# Fitting a minibinder to a TerB family protein

How does a small protein cover greasy side chains when charged ones lie right beside them? Burying hydrocarbon is generally favorable, but taking water away from a charge is costly unless a partner replaces it. This site on a TerB family tellurite resistance protein from Bacilli poses that problem, with acidic and hydrophobic residues sharing one surface.

Target sequence: MKKLTTEQSFEYYLSSLCMLGMHTINLSDEEIEYEIFEELAIDYPAALSPYTRELLVDNDIIDRELSLLSKQLQTKLFELDGGILWKVKALRTTPEWKEVLRLSDEIKGLIHQQWTDEELDYLLGK

Starting binder, a three-helix design of 65 residues: MSEELRRKAERVFELAARRYSPEEALMRMAFSVTEMFRMVDPGLTYDEARAMAEEFVEAWRERKQ

A model of the two together, with the target as the first chain:
């Protein structure tokens, strides 16, 4: 009952990926605080979780490569979470964050190679 | 549980409670903390980790009263 549906899981997954990317460096301090250190901080453990990844693989929405990359992203975020680099200045300037942002862009790029925008809307139940 | 994990989980609670309605916040707290527990202990099933997370959320809520 309290488990997310496939559509809800995919929505959280894509939303979390869209918050992260090289574009994030150019957001204002307030936008980064809100999107990354509040919204993403709440959501990423579930959005990139084994539960979500397994559900999306089982439904042929992502493949094993995307699932592995998503696990790597979750792990990197978990390692940063609450540490000395968990702040706006570090997000803009450190190689650790640059790799997180690059990895998110890589995952999004692969999703868009597999699915058109119209197909993504259908998978999100639009 | 480690102090680091406890602090991460409680931060999720504080952020979610501030950002979302009570019902939505509880859902997000429970799902995120369940998966945090599974990241630290991959041997936990989802149901085991979920039960632990629900107890942790309830303990946190009682402290806030």
């Amino acid at each position: 009952m309290k488990k997310l549906t496939t559509e809800q899981s995919f929505e959280y997954y894509l939303s979390s990926l869209c918050m992260l990317g090289m574009h994030t460096i150019n957001l204002s301090d307030e936008e980064i605080e809100y999107e990354i250190f509040e919204e993403l901080a709440i959501d990423y453990p579930a959005a990139l979780s084994p539960y979500t990844r397994e559900l999306l693989v089982d439904n042929d929405i992502i493949d094993r490569e995307l699932s592995l990359l998503s696990k790597q992203l979750q792990t990197k975020l978990f390692e940063l979470d609450g540490g000395i680099l968990w702040k706006v200045k570090a997000l803009r300037t450190t190689p650790e964050w640059k790799e997180v942002l690059r990895l998110s862009d890589e995952i999004k790029g692969l999703i868009h190679q597999q699915w058109t925008d119209e197909e993504l809307d259908y998978l999100l139940g639009k | 549980m480690s102090e680091e994990l406890r602090r991460k989980a409680e931060r999720v609670f504080e952020l979610a409670a501030r950002r979302y309605s009570p019902e939505e916040a509880l859902m997000r707290m429970a799902f995120s903390v369940t998966e945090m527990f599974r990241m630290v202990d991959p041997g936990l099933t989802y149901d085991e980790a979920r039960a632990m997370a629900e107890e942790f959320v309830e303990a946190w809520r009682e402290r806030k009263q």

All structures and outcomes here are computed rather than measured, so real binding may differ. Each mutant is built on and compared with the template, meaning the best design so far. Substitutions are always in the binder.

## The helical face and its margins

Q: Do V12→M and R50→N hurt or help predicted binding?

A: They hurt. On helix 1, V12 rests against target I42, and methionine reaches target P45 as well. On helix 3, R50 has no lasting partner, while asparagine grazes target M1. These added contacts do not explain the decline, and the template stays.

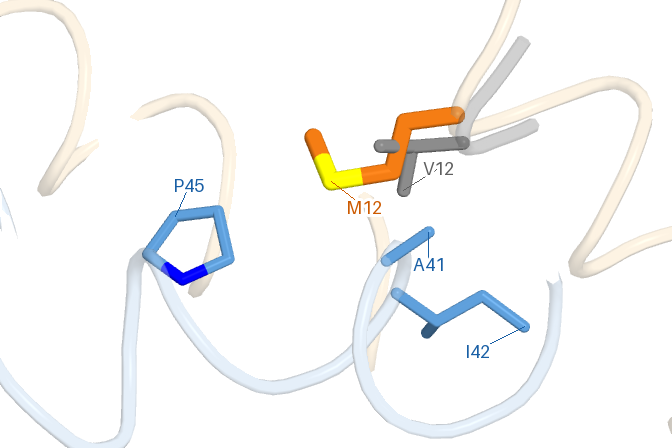
V12→M near target A41, I42 and P45, with the old side chain gray, the new one orange and target residues blue. Each close-up shows one of several predicted models, with close polar atoms joined by dashes; the discussion ignores those that don't recur across predictions.

Q: Is binding modelled as tighter or looser after L5→F and D47→Y?

A: Much looser. In the template, L5 on helix 1 only brushes target F78, as D47 on helix 3 does target K3. With aromatic rings at both positions, the binder cannot be placed reliably, so the cause is unclear.

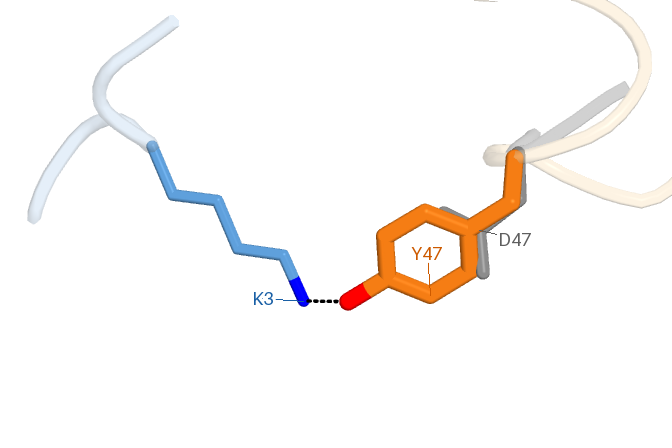
D47→Y beside target K3.

Q: What is the predicted binding consequence of E54→R?

A: Decline. Neither side chain at this helix 3 position keeps in touch with the target, so contacts offer no explanation. Reversing the charge might be unfavorable near the target's lysine-bearing N-terminus.

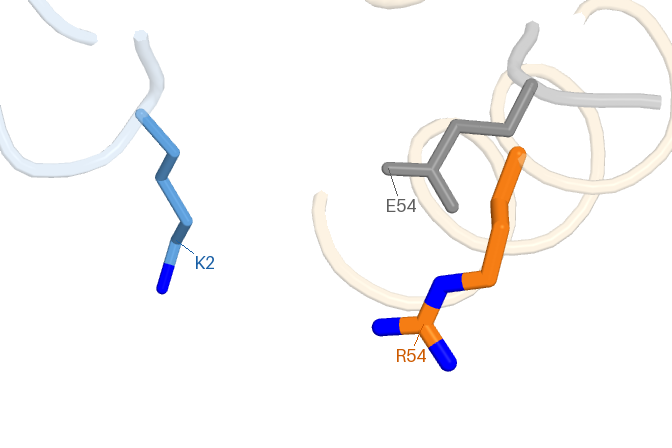
E54→R with target K2.

## Around target I42 and the acidic residues

Q: Could L15→Q and R28→P cost the binder some of its grip?

A: Yes, the predicted grip loosens. L15 on helix 1 lies against target E38 and I42, whereas glutamine keeps I42 and hydrogen-bonds to the backbone of target F37. On helix 2, proline gives up R28's contact with I42 and its salt bridge to target D43, and may strain the helix. Binder V12 also loses I42. New hydrogen bonds from binder R11 and E35 to the target backbone at A41 and Y51 apparently fail to compensate.

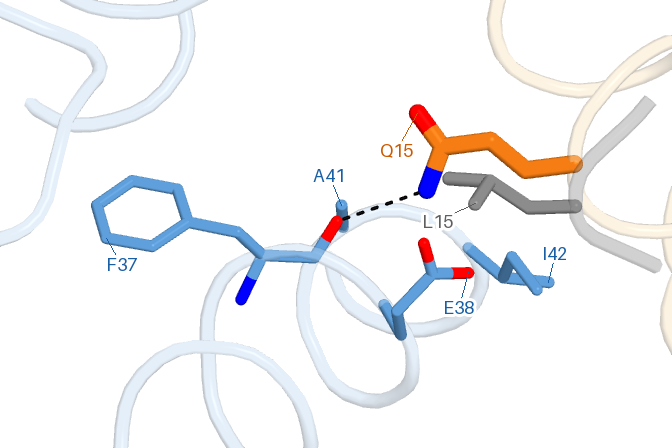
L15→Q among target F37, E38, A41 and I42.

Q: If we swap in R28→I and Y46→W, does the binder hold on any differently?

A: Yes, it is predicted to lose much of its hold. No dependable complex emerges. Isoleucine cannot reproduce R28's salt bridge to target D43, and tryptophan may fit poorly where Y46 on helix 3 meets target K3 and Y51. Either could be responsible.

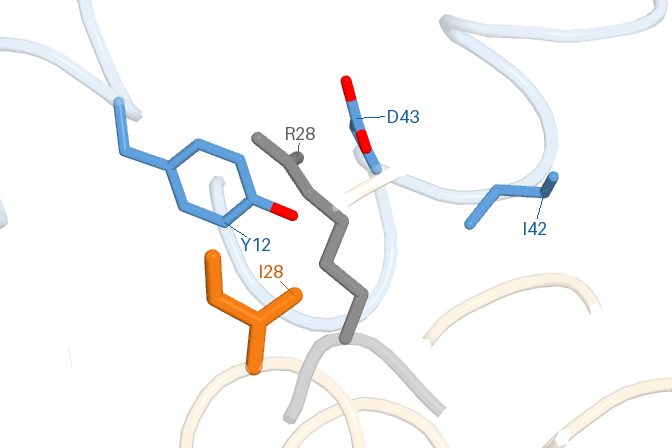
R28→I near target Y12, I42 and D43.

Q: Do R11→Q and L15→R help or hurt computed binding?

A: They hurt badly, leaving the binder's position uncertain. Glutamine removes the charge that pairs R11, on helix 1, with target D81. Arginine at 15 might suit target E38, but it also brings a long, charged side chain next to the target's hydrophobic I42.

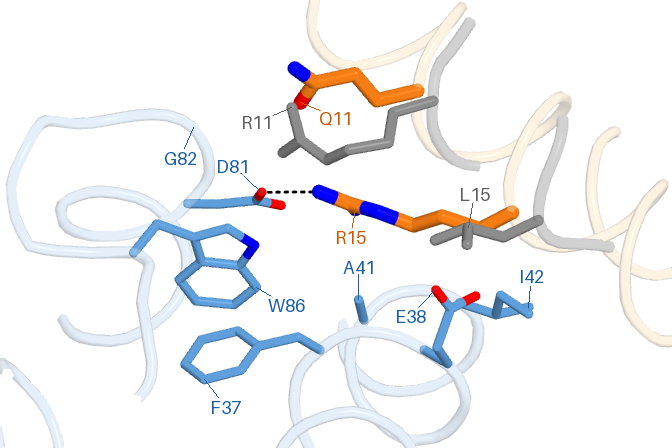
R11→Q and L15→R with target residues including E38, I42 and D81.

## Helix 2 and its neighbors

Q: Should we expect tighter or looser binding after F31→E and M39→V?

A: Far looser, with no trustworthy bound arrangement. On the template's helix 2, F31 leans on target L4, and M39 on target Q74 and F78. Glutamate is a poor partner for leucine, and valine may be too short to replace methionine, but their effects cannot be separated here.

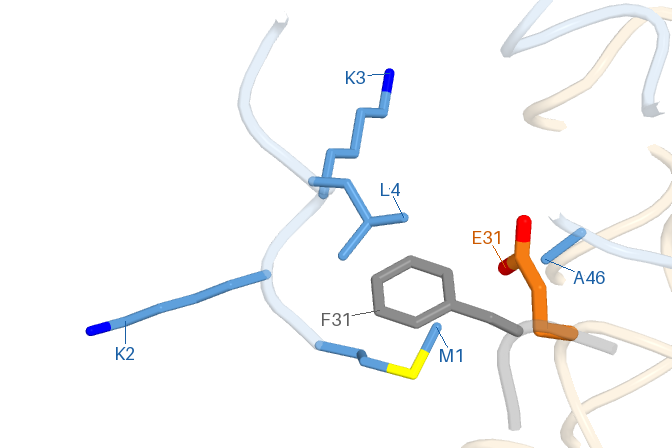
F31→E near target M1, K2, K3, L4 and A46.

Q: What word describes the modelled effect of R19→F and M36→K on binding?

A: Decline, and a steep one. R19 on helix 1 hydrogen-bonds to target Y34 and forms a salt bridge with target E39, neither of which phenylalanine can do. M36 on helix 2 nestles against target P45 and F78, where lysine would probably bury a charge. The mutant's own contacts are too uncertain to read.

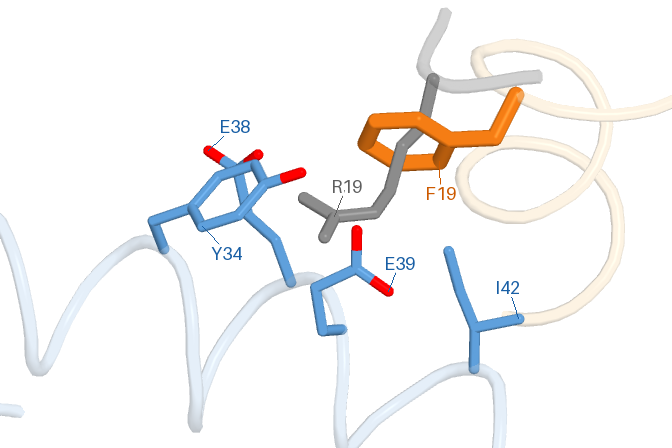
R19→F beside target Y34, E38, E39 and I42.

Q: Might S21→P and M39→L weaken the binder's grip?

A: No, the predicted grip tightens greatly, and this mutant becomes the template. Leucine keeps methionine's contacts with target Q74 and F78, perhaps with less flexibility to lose on binding. Loop position 21 has no regular partner before or after, though proline may steady the turn into helix 2. Binder R50 and E54 now settle against target M1. Neither substitution can take sole credit.

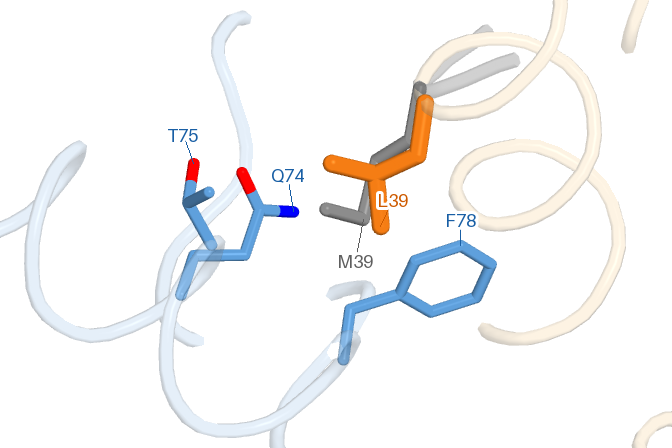
M39→L beside target Q74, T75 and F78.

Q: With F31→E and E54→R swapped in, does the binder's hold change?

A: Yes, the modelled hold weakens sharply. Position 31 trades its contact with target L4 for glancing encounters with target M1, K2 and A46, while position 54 now only skims M1. Both mutants carrying E31 fare badly, suggesting a need for a hydrophobic side chain, although E54→R alone also sets back the starting design.

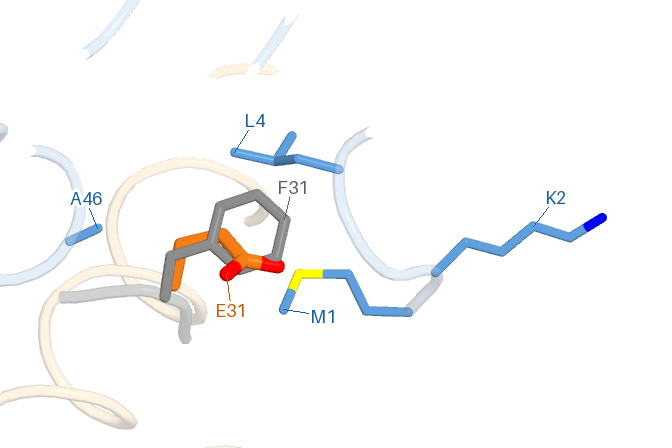
F31→E with target M1, K2, L4 and A46.

Q: Does F31→L hurt or help predicted binding?

A: It helps, and joins the template. Leucine still meets target L4, and Y20 in the binder's loop gains a hydrogen bond to target E39. This time the substitution is isolated. A smaller side chain that remains hydrophobic may let the binder seat more comfortably.

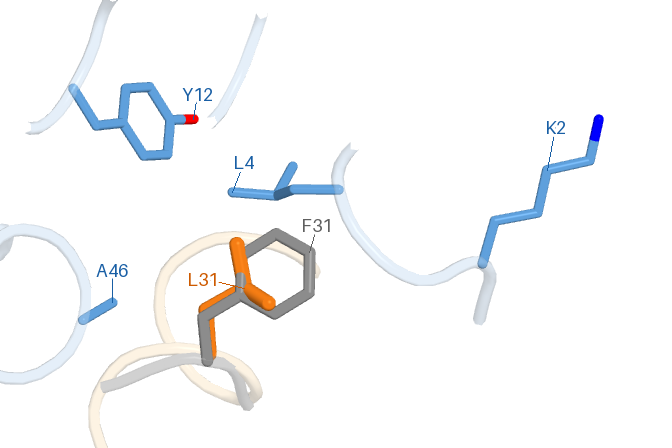
F31→L near target K2, L4, Y12 and A46.

## Around target P45 and F78

Q: Is computed binding tighter or looser with A16→V and E35→F?

A: Much looser, and the model finds no convincing placement. A16 on helix 1 touches target I42, while E35 on helix 2 lies along target P45, A46 and S49. Both replacements add bulk, so crowding is a plausible cause.

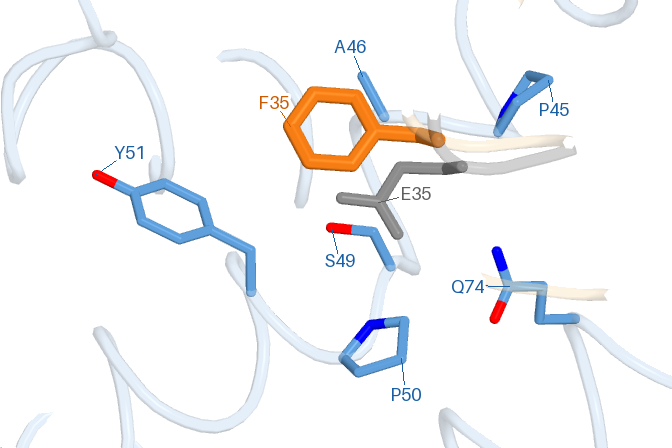
E35→F with target residues including P45, A46, S49 and Y51.

Q: What is expected for binding after K8→Y and V40→I?

A: Decline, by a wide margin. K8 on helix 1 lies against target F78 and D81 and hydrogen-bonds to their backbone, and V40 on helix 2 also touches F78. Tyrosine may disrupt those bonds, or isoleucine may crowd the ring, but the mutant yields no reliable structure to check.

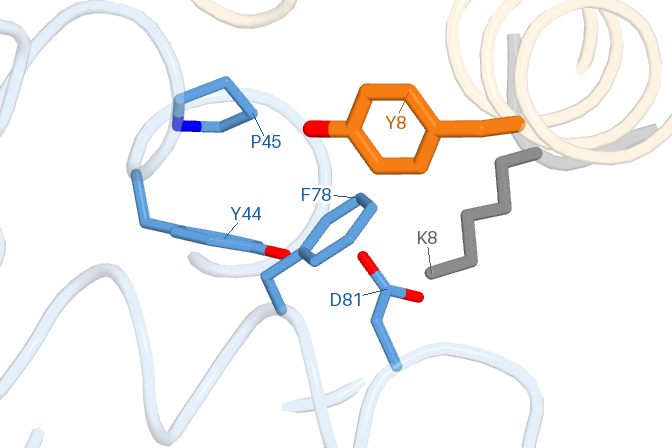
K8→Y near target Y44, P45, F78 and D81.

Q: Could S32→T and L39→Y cost the binder any grip?

A: Yes, the computed grip loosens. On helix 2, threonine preserves S32's hydrogen bond to the backbone of target I42 and adds contact with target P45. Tyrosine at 39 keeps target F78 but loses Q74, and binder K8 and V40 no longer press against F78. The larger ring may be displacing these neighbors, though threonine could contribute.

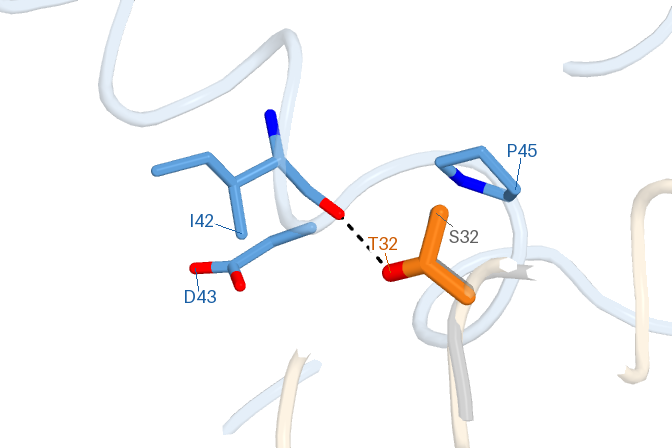
S32→T beside target I42, D43 and P45.

## Helices 3 and 1

Q: If we swap in V57→I, does the binder hold the target differently?

A: Not really; the predicted hold is about the same, and the template keeps valine. Neither residue at this helix 3 position engages the target consistently. Binder A16 loses touch with target I42 at no evident cost.

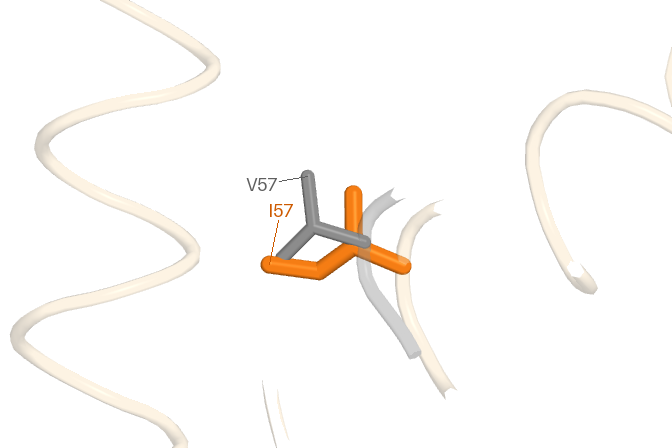
V57→I, with no target residue near enough to be drawn.

Q: Do A9→M and L15→T hurt or help modelled binding?

A: They help, and both helix 1 substitutions enter the template. Position 9 has no stable target contact either way, threonine retains leucine's contacts with target E38 and I42, and binder R28 slips off I42. The contacts do not explain the gain. Small, partly polar threonine may suit a boundary between acid and hydrocarbon, or methionine may act within the binder.

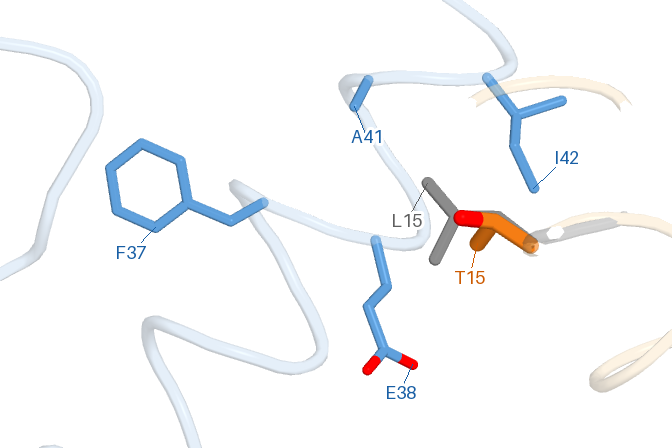
L15→T among target F37, E38, A41 and I42.

## The whole interface

The best design carries A9→M, L15→T, S21→P, F31→L and M39→L. Its interface is confidently modelled, and it is predicted to bind far better than the starting design.

Final sequence: MSEELRRKMERVFETAARRYPPEEALMRMALSVTEMFRLVDPGLTYDEARAMAEEFVEAWRERKQ

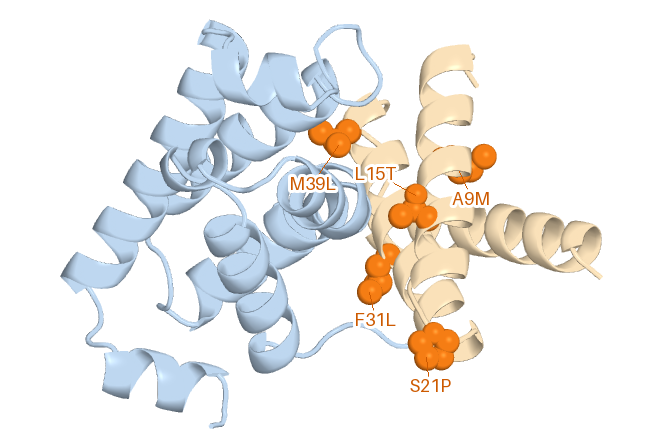
The final complex, with the target pale blue, the binder pale orange and side chains that differ from the start as orange spheres.

The predictions favor a hydrophobic face on binder helix 2, with L31 against target L4, and M36, L39 and V40 around target F78. Leucine's advantage is clearest at 31, where it is tested alone. On the same helix, small, polar S32 bonds to the target backbone and E35 lies along target P45, A46 and S49.

Around that face, they favor complementary charges: binder K8 and R11 at target D81, R18 and R19 at the target's E38 and E39 pair, R28 at target D43, and D47 at target K3. Compact T15 borders target I42, aromatic Y46 meets target K3 and Y51, and proline is accommodated in the loop at 21.

The predictions argue against removing the salt-bridging arginines, placing charge at binder positions 31 or 36, putting arginine at 54, or introducing aromatic rings at 8, 35 or 39. Most of these warnings come from paired substitutions, so the blame at any one position remains an inference.